Q: The target is a DUF5659 domain-containing protein from Bacillaceae: MGDKKRIFKVKVVNFLLKHGAELLEVRTGEVENDPKACTFLFANDDKLSGALIALKEYNKAKRLTLK

The starting nanobody, numbered sequentially along its chain, is: EVQLVESGGGLVQPGGSLRLSCAASGRTSGINFSAWYRQAPGKGRELVAGITSAGHTLYADSVKGRFTISRDNAKNTLYLQMNSLRPEDTAVYYCVALTANGGITSTPRRDSKSYWGQGTLVTVSS

Modelled complex:
Amino acid sequence: MGDKKRIFKVKVVNFLLKHGAELLEVRTGEVENDPKACTFLFANDDKLSGALIALKEYNKAKRLTLK
Amino acid sequence: EVQLVESGGGLVQPGGSLRLSCAASGRTSGINFSAWYRQAPGKGRELVAGITSAGHTLYADSVKGRFTISRDNAKNTLYLQMNSLRPEDTAVYYCVALTANGGITSTPRRDSKSYWGQGTLVTVSS
Repeated sequence: MGDKKRIFKVKVVNFLLKHGAELLEVRTGEVENDPKACTFLFANDDKLSGALIALKEYNKAKRLTLK
Repeated sequence: EVQLVESGGGLVQPGGSLRLSCAASGRTSGINFSAWYRQAPGKGRELVAGITSAGHTLYADSVKGRFTISRDNAKNTLYLQMNSLRPEDTAVYYCVALTANGGITSTPRRDSKSYWGQGTLVTVSS
């Protein structure tokens, strides 16, 4: 069952939390050759899907304003 | 192999401030992620703020802009500066640390490499 989504970048984690996604678990040691790296596991539900859509729109808008 | 002791909780009025401290001892060099979780009566534990070994911070939306997590590596101490406190911040606050191959869930497990303090009560009330 793919009911969790792994996120690795803290900037993305903060965006997802702001947009209502549910953080289920934080792990360490899952990234090969980086035992200090964190993995953030989110519930793979409609709230996450909405937050990821918002992230895509945010990134698109940010890129347009930088140019 | 890591012991965590929280301090700094208490009773404070809405709009006030508190600073929580979490002293770590034992094998502290293996800590890869540190965080504050809180539990209000009748609710599960929730993330408040976290800090990675690289110094990157994350915050629950409800506290962002009001709370600041920080760490003093020389003293092995984690801090949570809480400003503009609200009644809904009332909870027992827990310090938690992950070592290598660790994990934090809402339910502690024996095979997890996570370490938790005993908690410190914060009450925000008139």

A: All structures and binding outcomes here are computed predictions, with no measurements behind them.

Q: The first step is G103→R/I104→F in CDR3. G103 grazes target V26 and R27, and I104 shares a backbone hydrogen bond with V26. Is predicted binding enhanced?

A: No, it is essentially unaltered, so the start remains the parent sequence. F104 keeps the backbone bond. R103 rests against target R27, where repulsion between like charges may cancel the added packing.

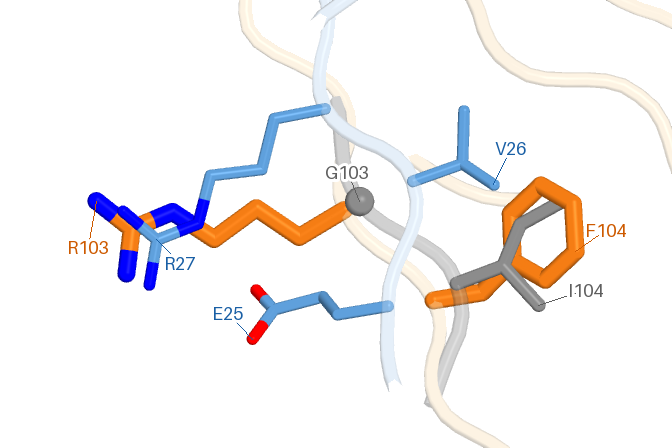
G103→R/I104→F is shown with target E25, V26 and R27, with old side chains gray, new ones orange and target residues blue. These views use one predicted model apiece and draw its polar contacts as dashes; the discussion ignores those that don't recur across predictions.

Q: In S29→D/S53→F/N101→G, S29 in CDR1 has no steady contact, S53 in CDR2 brushes target K36, and N101 in CDR3 hydrogen-bonds through its backbone to target T28. Is the variant expected to hold on as well as before?

A: Yes, and even better, so it becomes the parent sequence. F53 packs against target K36, D29 lightly touches that lysine, and binder N32 gains a hydrogen bond to it. G101 keeps both bonds to target T28. Fuller engagement of K36 probably helps, though no mutation can be credited alone.

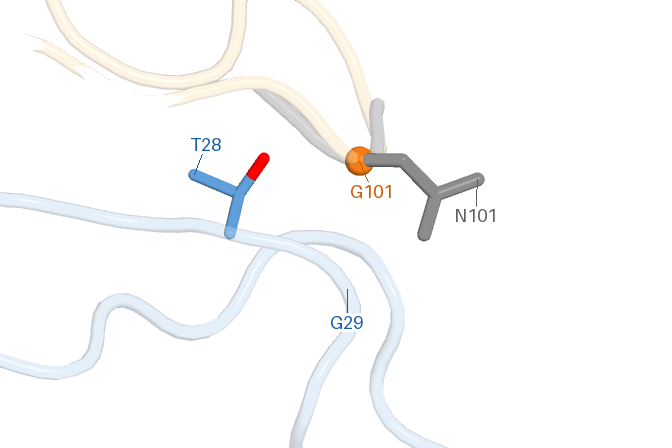
N101→G is shown with target T28 and G29.

Q: Binder N32 in CDR1 lies against target T28 and K36, hydrogen-bonding to K36 and the P35 backbone. In CDR2, the T57 backbone bonds to target N14. What does N32→F/T57→N do to predicted affinity?

A: It reduces it sharply, leaving no reliable pose. Phenylalanine cannot make asparagine's side-chain hydrogen bonds, a plausible cause, although T57→N may contribute.

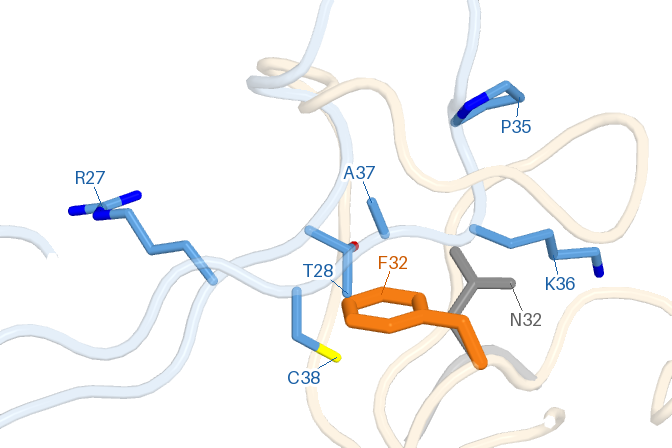
N32→F is overlaid on the parent's pose beside target T28, P35 and K36.

Q: L58 in CDR2 sits against target V10 and F40. In CDR3, A100 grazes target T28 and I104 bonds to target V26. Does L58→H/A100→Q/I104→K enhance modelled binding?

A: No, it is greatly diminished, and no convincing complex emerges. All three mutations replace nonpolar side chains with polar ones, and histidine may suit the greasy V10 and F40 patch poorly.

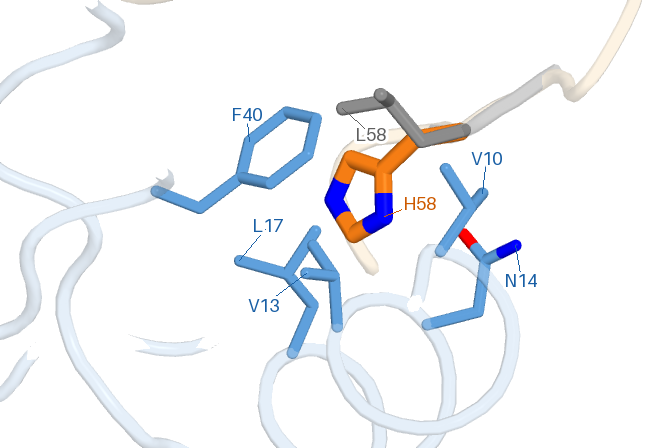
L58→H is overlaid on the parent's pose beside target V10, N14 and F40.

Q: L58→Y/G103→K/T105→I changes that same leucine, plus G103, which skims target E25 through R27, and T105 in CDR3, which leans on target E25. Is the predicted hold as good as before?

A: No, it holds on far less well, with no dependable pose. Tyrosine may be too bulky for leucine's place, and lysine could bring a positive charge near target R27, but their effects cannot be separated.

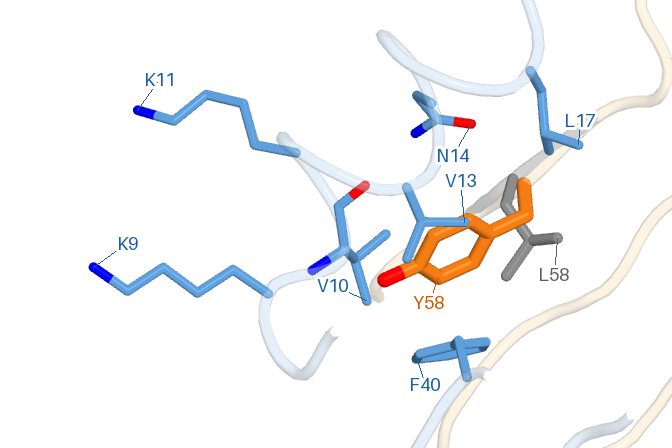
L58→Y is overlaid on the parent's pose beside target V10, V13 and F40.

Q: Within CDR3, I104 bonds to target V26, T105 meets target E25, and D111 has no lasting contact. How does I104→F/T105→G/D111→S affect expected affinity?

A: It reduces it. The nanobody adopts another pose, where none of the new residues steadily touches the target. Glycine removes the side chain that meets E25 and may loosen the loop.

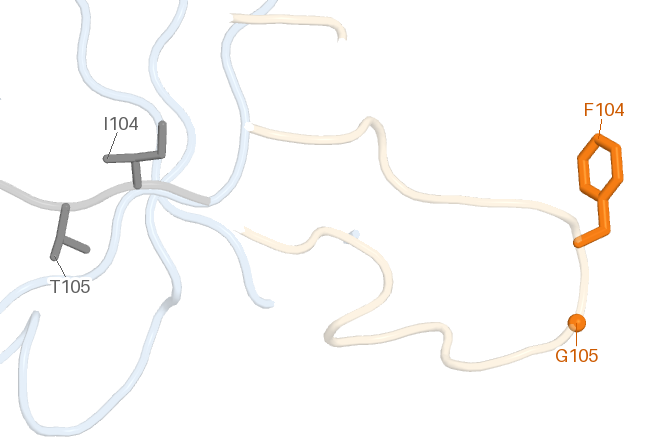
The close-up shows binder mutations I104→F/T105→G.

Q: L98→W/I104→F/S106→T also falls in CDR3. L98 rests on target V26 and T28, I104 bonds to target V26, and S106 brushes target L24. Is computed binding enhanced?

A: No, it is much diminished, and the binder cannot be placed with confidence. Tryptophan may crowd the target strand that leucine fits against, though the other mutations could share the blame.

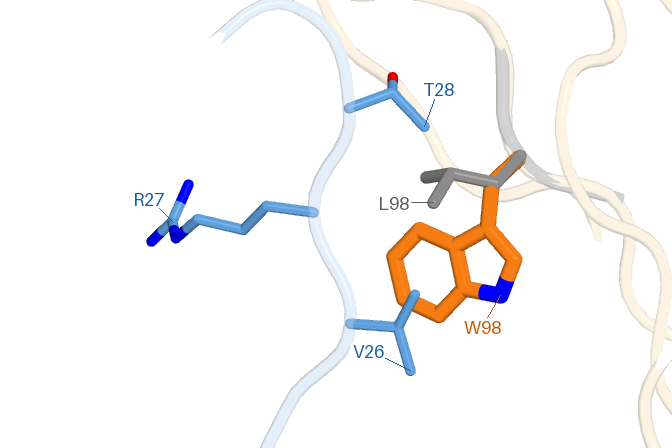
L98→W is overlaid on the parent's pose beside target V26, R27 and T28.

Q: G30 in CDR1 has no stable contact, N32 bonds to target P35 and K36, and G101 bonds to target T28. Is G30→S/N32→E/G101→N predicted to hold on as well as its parent?

A: No, far less well, and its pose is unresolved. Asparagine at 101 is compatible with the starting interface, so suspicion falls more on CDR1. Glutamate is longer than N32 and lacks its hydrogen-bond donor.

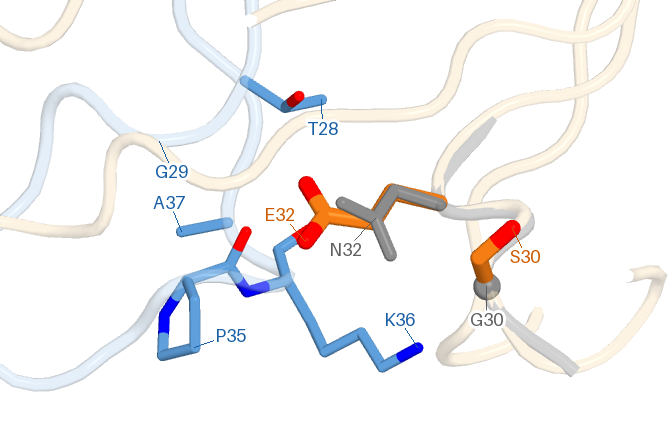
G30→S/N32→E is overlaid on the parent's pose beside target T28, P35 and K36.

Q: N32→D/T52→L alters the same asparagine along with T52 in CDR2, which lightly touches target V10, C38 and F40. What happens to predicted affinity?

A: It falls steeply, with no trustworthy pose. Aspartate matches asparagine's size but, like phenylalanine and glutamate, has no side-chain donor for the target P35 backbone. Leucine at 52 might also crowd the interface.

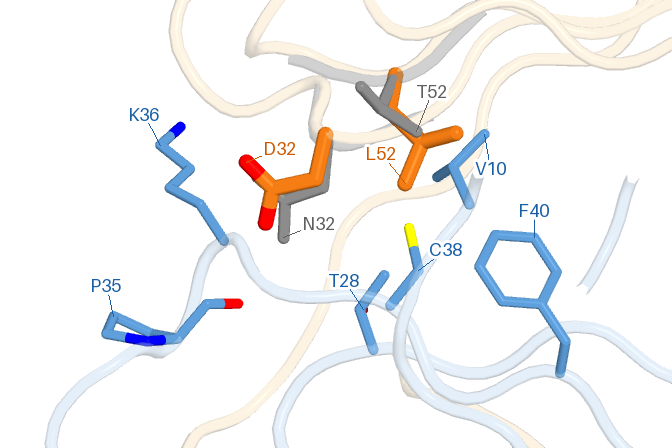
N32→D/T52→L is overlaid on the parent's pose beside target V10, P35, K36 and F40.

Q: In CDR3, G102 pairs backbone to backbone with target T28, T105 contacts target E25, and S106 grazes target L24. Does G102→K/T105→I/S106→I enhance predicted binding?

A: No, it is diminished. The pose changes, and none of the three keeps a steady contact. Glycine may allow a backbone shape that lysine disfavors, although this step does not isolate it.

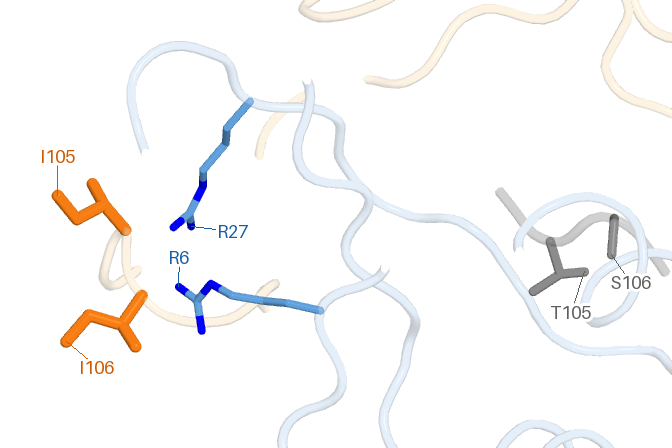
T105→I/S106→I is shown with target R6 and R27.

Q: The backbone of T99 in CDR3 bonds to target T28, while G103 only skims target E25, V26 and R27. Is T99→V/G103→I expected to hold on as well as before?

A: Yes, and far better, making this the new parent sequence. V99 keeps the backbone bond, and I103 packs against target R27. Binder I104 now also packs against target V26, and framework L47 against target L23. Isoleucine plausibly suits arginine's hydrocarbon stem without the repulsion arginine at 103 brings, but V99 may also help seat the loop.

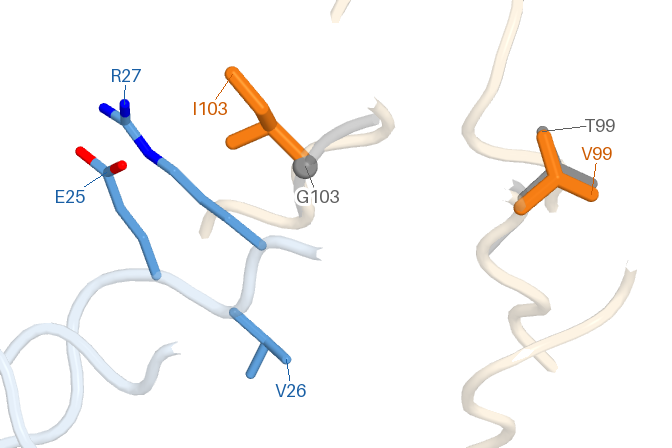
T99→V/G103→I is shown with target E25, V26 and R27.

Q: F33 in CDR1 nestles against target V26, C38 and F40, and I103 lies along target R27. What does F33→I/I103→H do to modelled affinity?

A: It reduces it greatly, and no reliable arrangement appears. Isoleucine probably covers the hydrophobic patch less fully than the aromatic ring does, and histidine may lose the packing on R27.

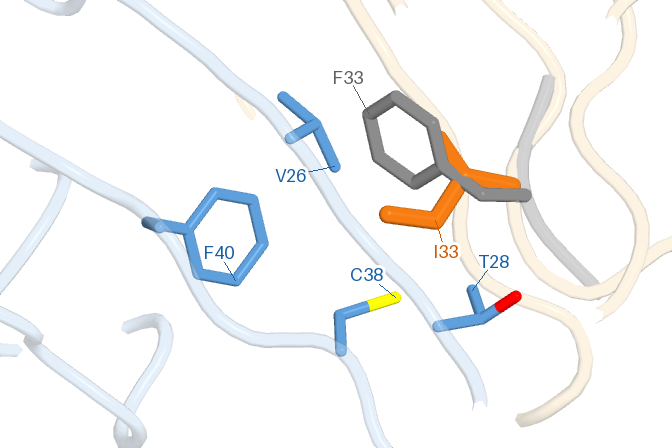
F33→I is overlaid on the parent's pose beside target V26, C38 and F40.

Q: Binder F53 rests on target K36, and I104 both bonds to and packs against target V26. Is predicted binding enhanced by F53→S/I104→F?

A: No, it is strongly diminished. Neither new residue holds a steady contact, and binder L47 loses target L23. Serine likely offers K36 too little surface, while phenylalanine may not reproduce the packing I104 has in this parent.

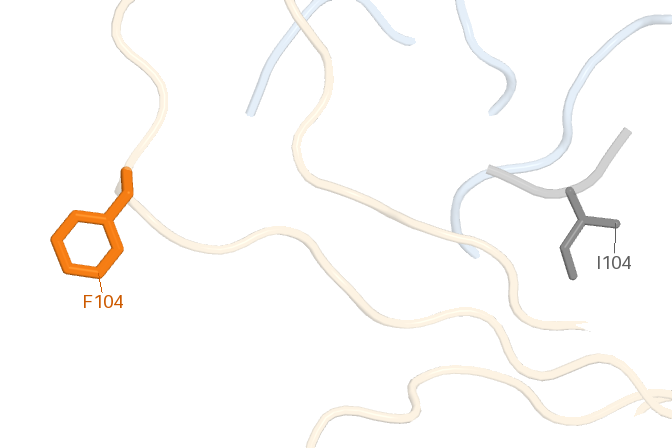
The close-up shows binder mutation I104→F.

Q: I104→F/D111→G replaces that same partner of target V26, together with D111, which has no regular contact. Does the variant hold on as well in the predictions?

A: No, much less well. F104 merely brushes target E25, and G111 makes no steady contact. Binder F33, L47 and L58 lose their packing on target F40, L23 and V10, respectively. Phenylalanine is tolerated in the first step, so any cost may depend on the surrounding loop. Glycine at 111 could also unsettle CDR3.

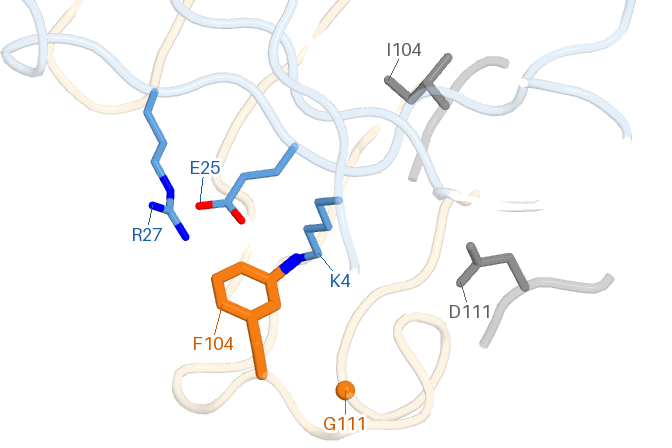
I104→F/D111→G is shown with target K4, E25 and R27.

Q: Binder T57 and G101 bond through their backbones to target N14 and T28, respectively, and L98 lies across target V26 through T28. What does T57→L/L98→Y/G101→Y do to computed affinity?

A: It lowers it sharply. The binder sits differently, with Y98 against target L23 and no stable contact from L57 or Y101. As with tryptophan, a large ring at 98 may not fit the original site.

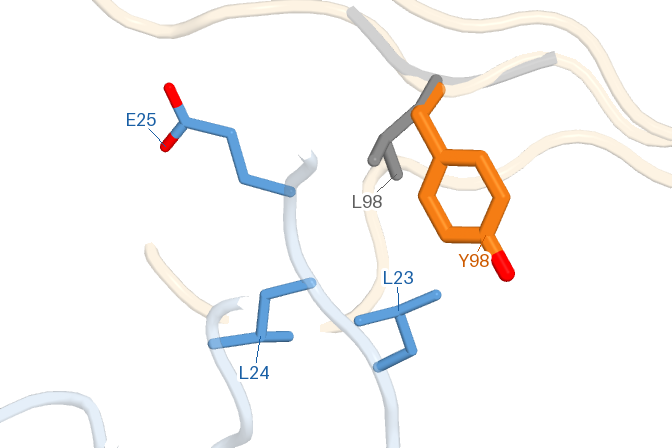
L98→Y is shown with target L23, L24 and E25.

Q: Y59 in CDR2 and V99 make backbone bonds to target N14 and T28, respectively, and I103 leans on target R27. Does Y59→D/V99→Q/I103→Y enhance expected binding?

A: No, it is greatly diminished. In an altered pose, D59 grazes target V10, Q99 has no steady partner, and Y103 meets target E22. The old side chains may support the loop shapes behind those bonds, but the contacts do not identify a cause.

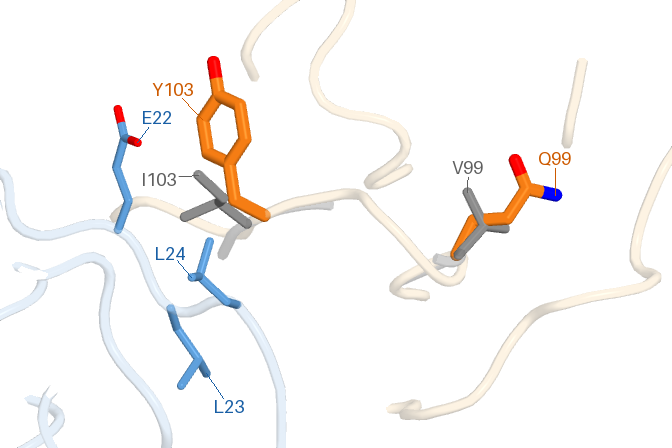
V99→Q/I103→Y is shown with target E22, L23 and L24.

Q: Which sequence ranks highest overall?

A: The parent sequence carrying S29→D/S53→F/T99→V/N101→G/G103→I: EVQLVESGGGLVQPGGSLRLSCAASGRTDGINFSAWYRQAPGKGRELVAGITFAGHTLYADSVKGRFTISRDNAKNTLYLQMNSLRPEDTAVYYCVALVAGGIITSTPRRDSKSYWGQGTLVTVSS

Its predicted binding is far better than the start's, with moderate confidence in the interface.

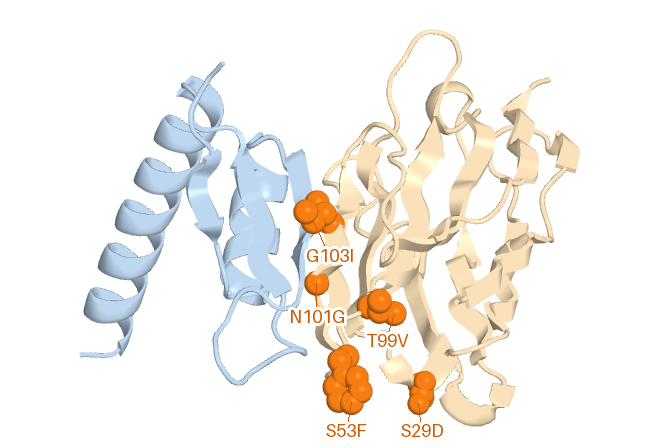
The final complex shows the target in pale blue and the binder in pale orange, with side chains that differ from the start as orange spheres.

Q: What does this target want from a binder?

A: The predictions favor a CDR3 running along the target strand from E25 to T28, secured by backbone hydrogen bonds from binder positions 99, 101, 102 and 104. They favor glycines at 101 and 102, aliphatic side chains at 98, 99, 103 and 104, and threonine at 105.

Elsewhere, they favor aromatic F33 and aliphatic L58 over the target's hydrophobic V10, V26, C38 and F40, with the binder's N32 amide and F53 ring around target P35 and K36. Binder T57 and Y59 add backbone bonds to target N14, while binder L47, H56 and D61 meet target L23, V10 and K18, respectively.

The predictions argue against replacing N32, F33 or L58, putting large rings at 98, or placing phenylalanine at 104 beside I103. Positive charge at 103 shows no benefit. Because every step combines mutations, these preferences for single positions remain inferences.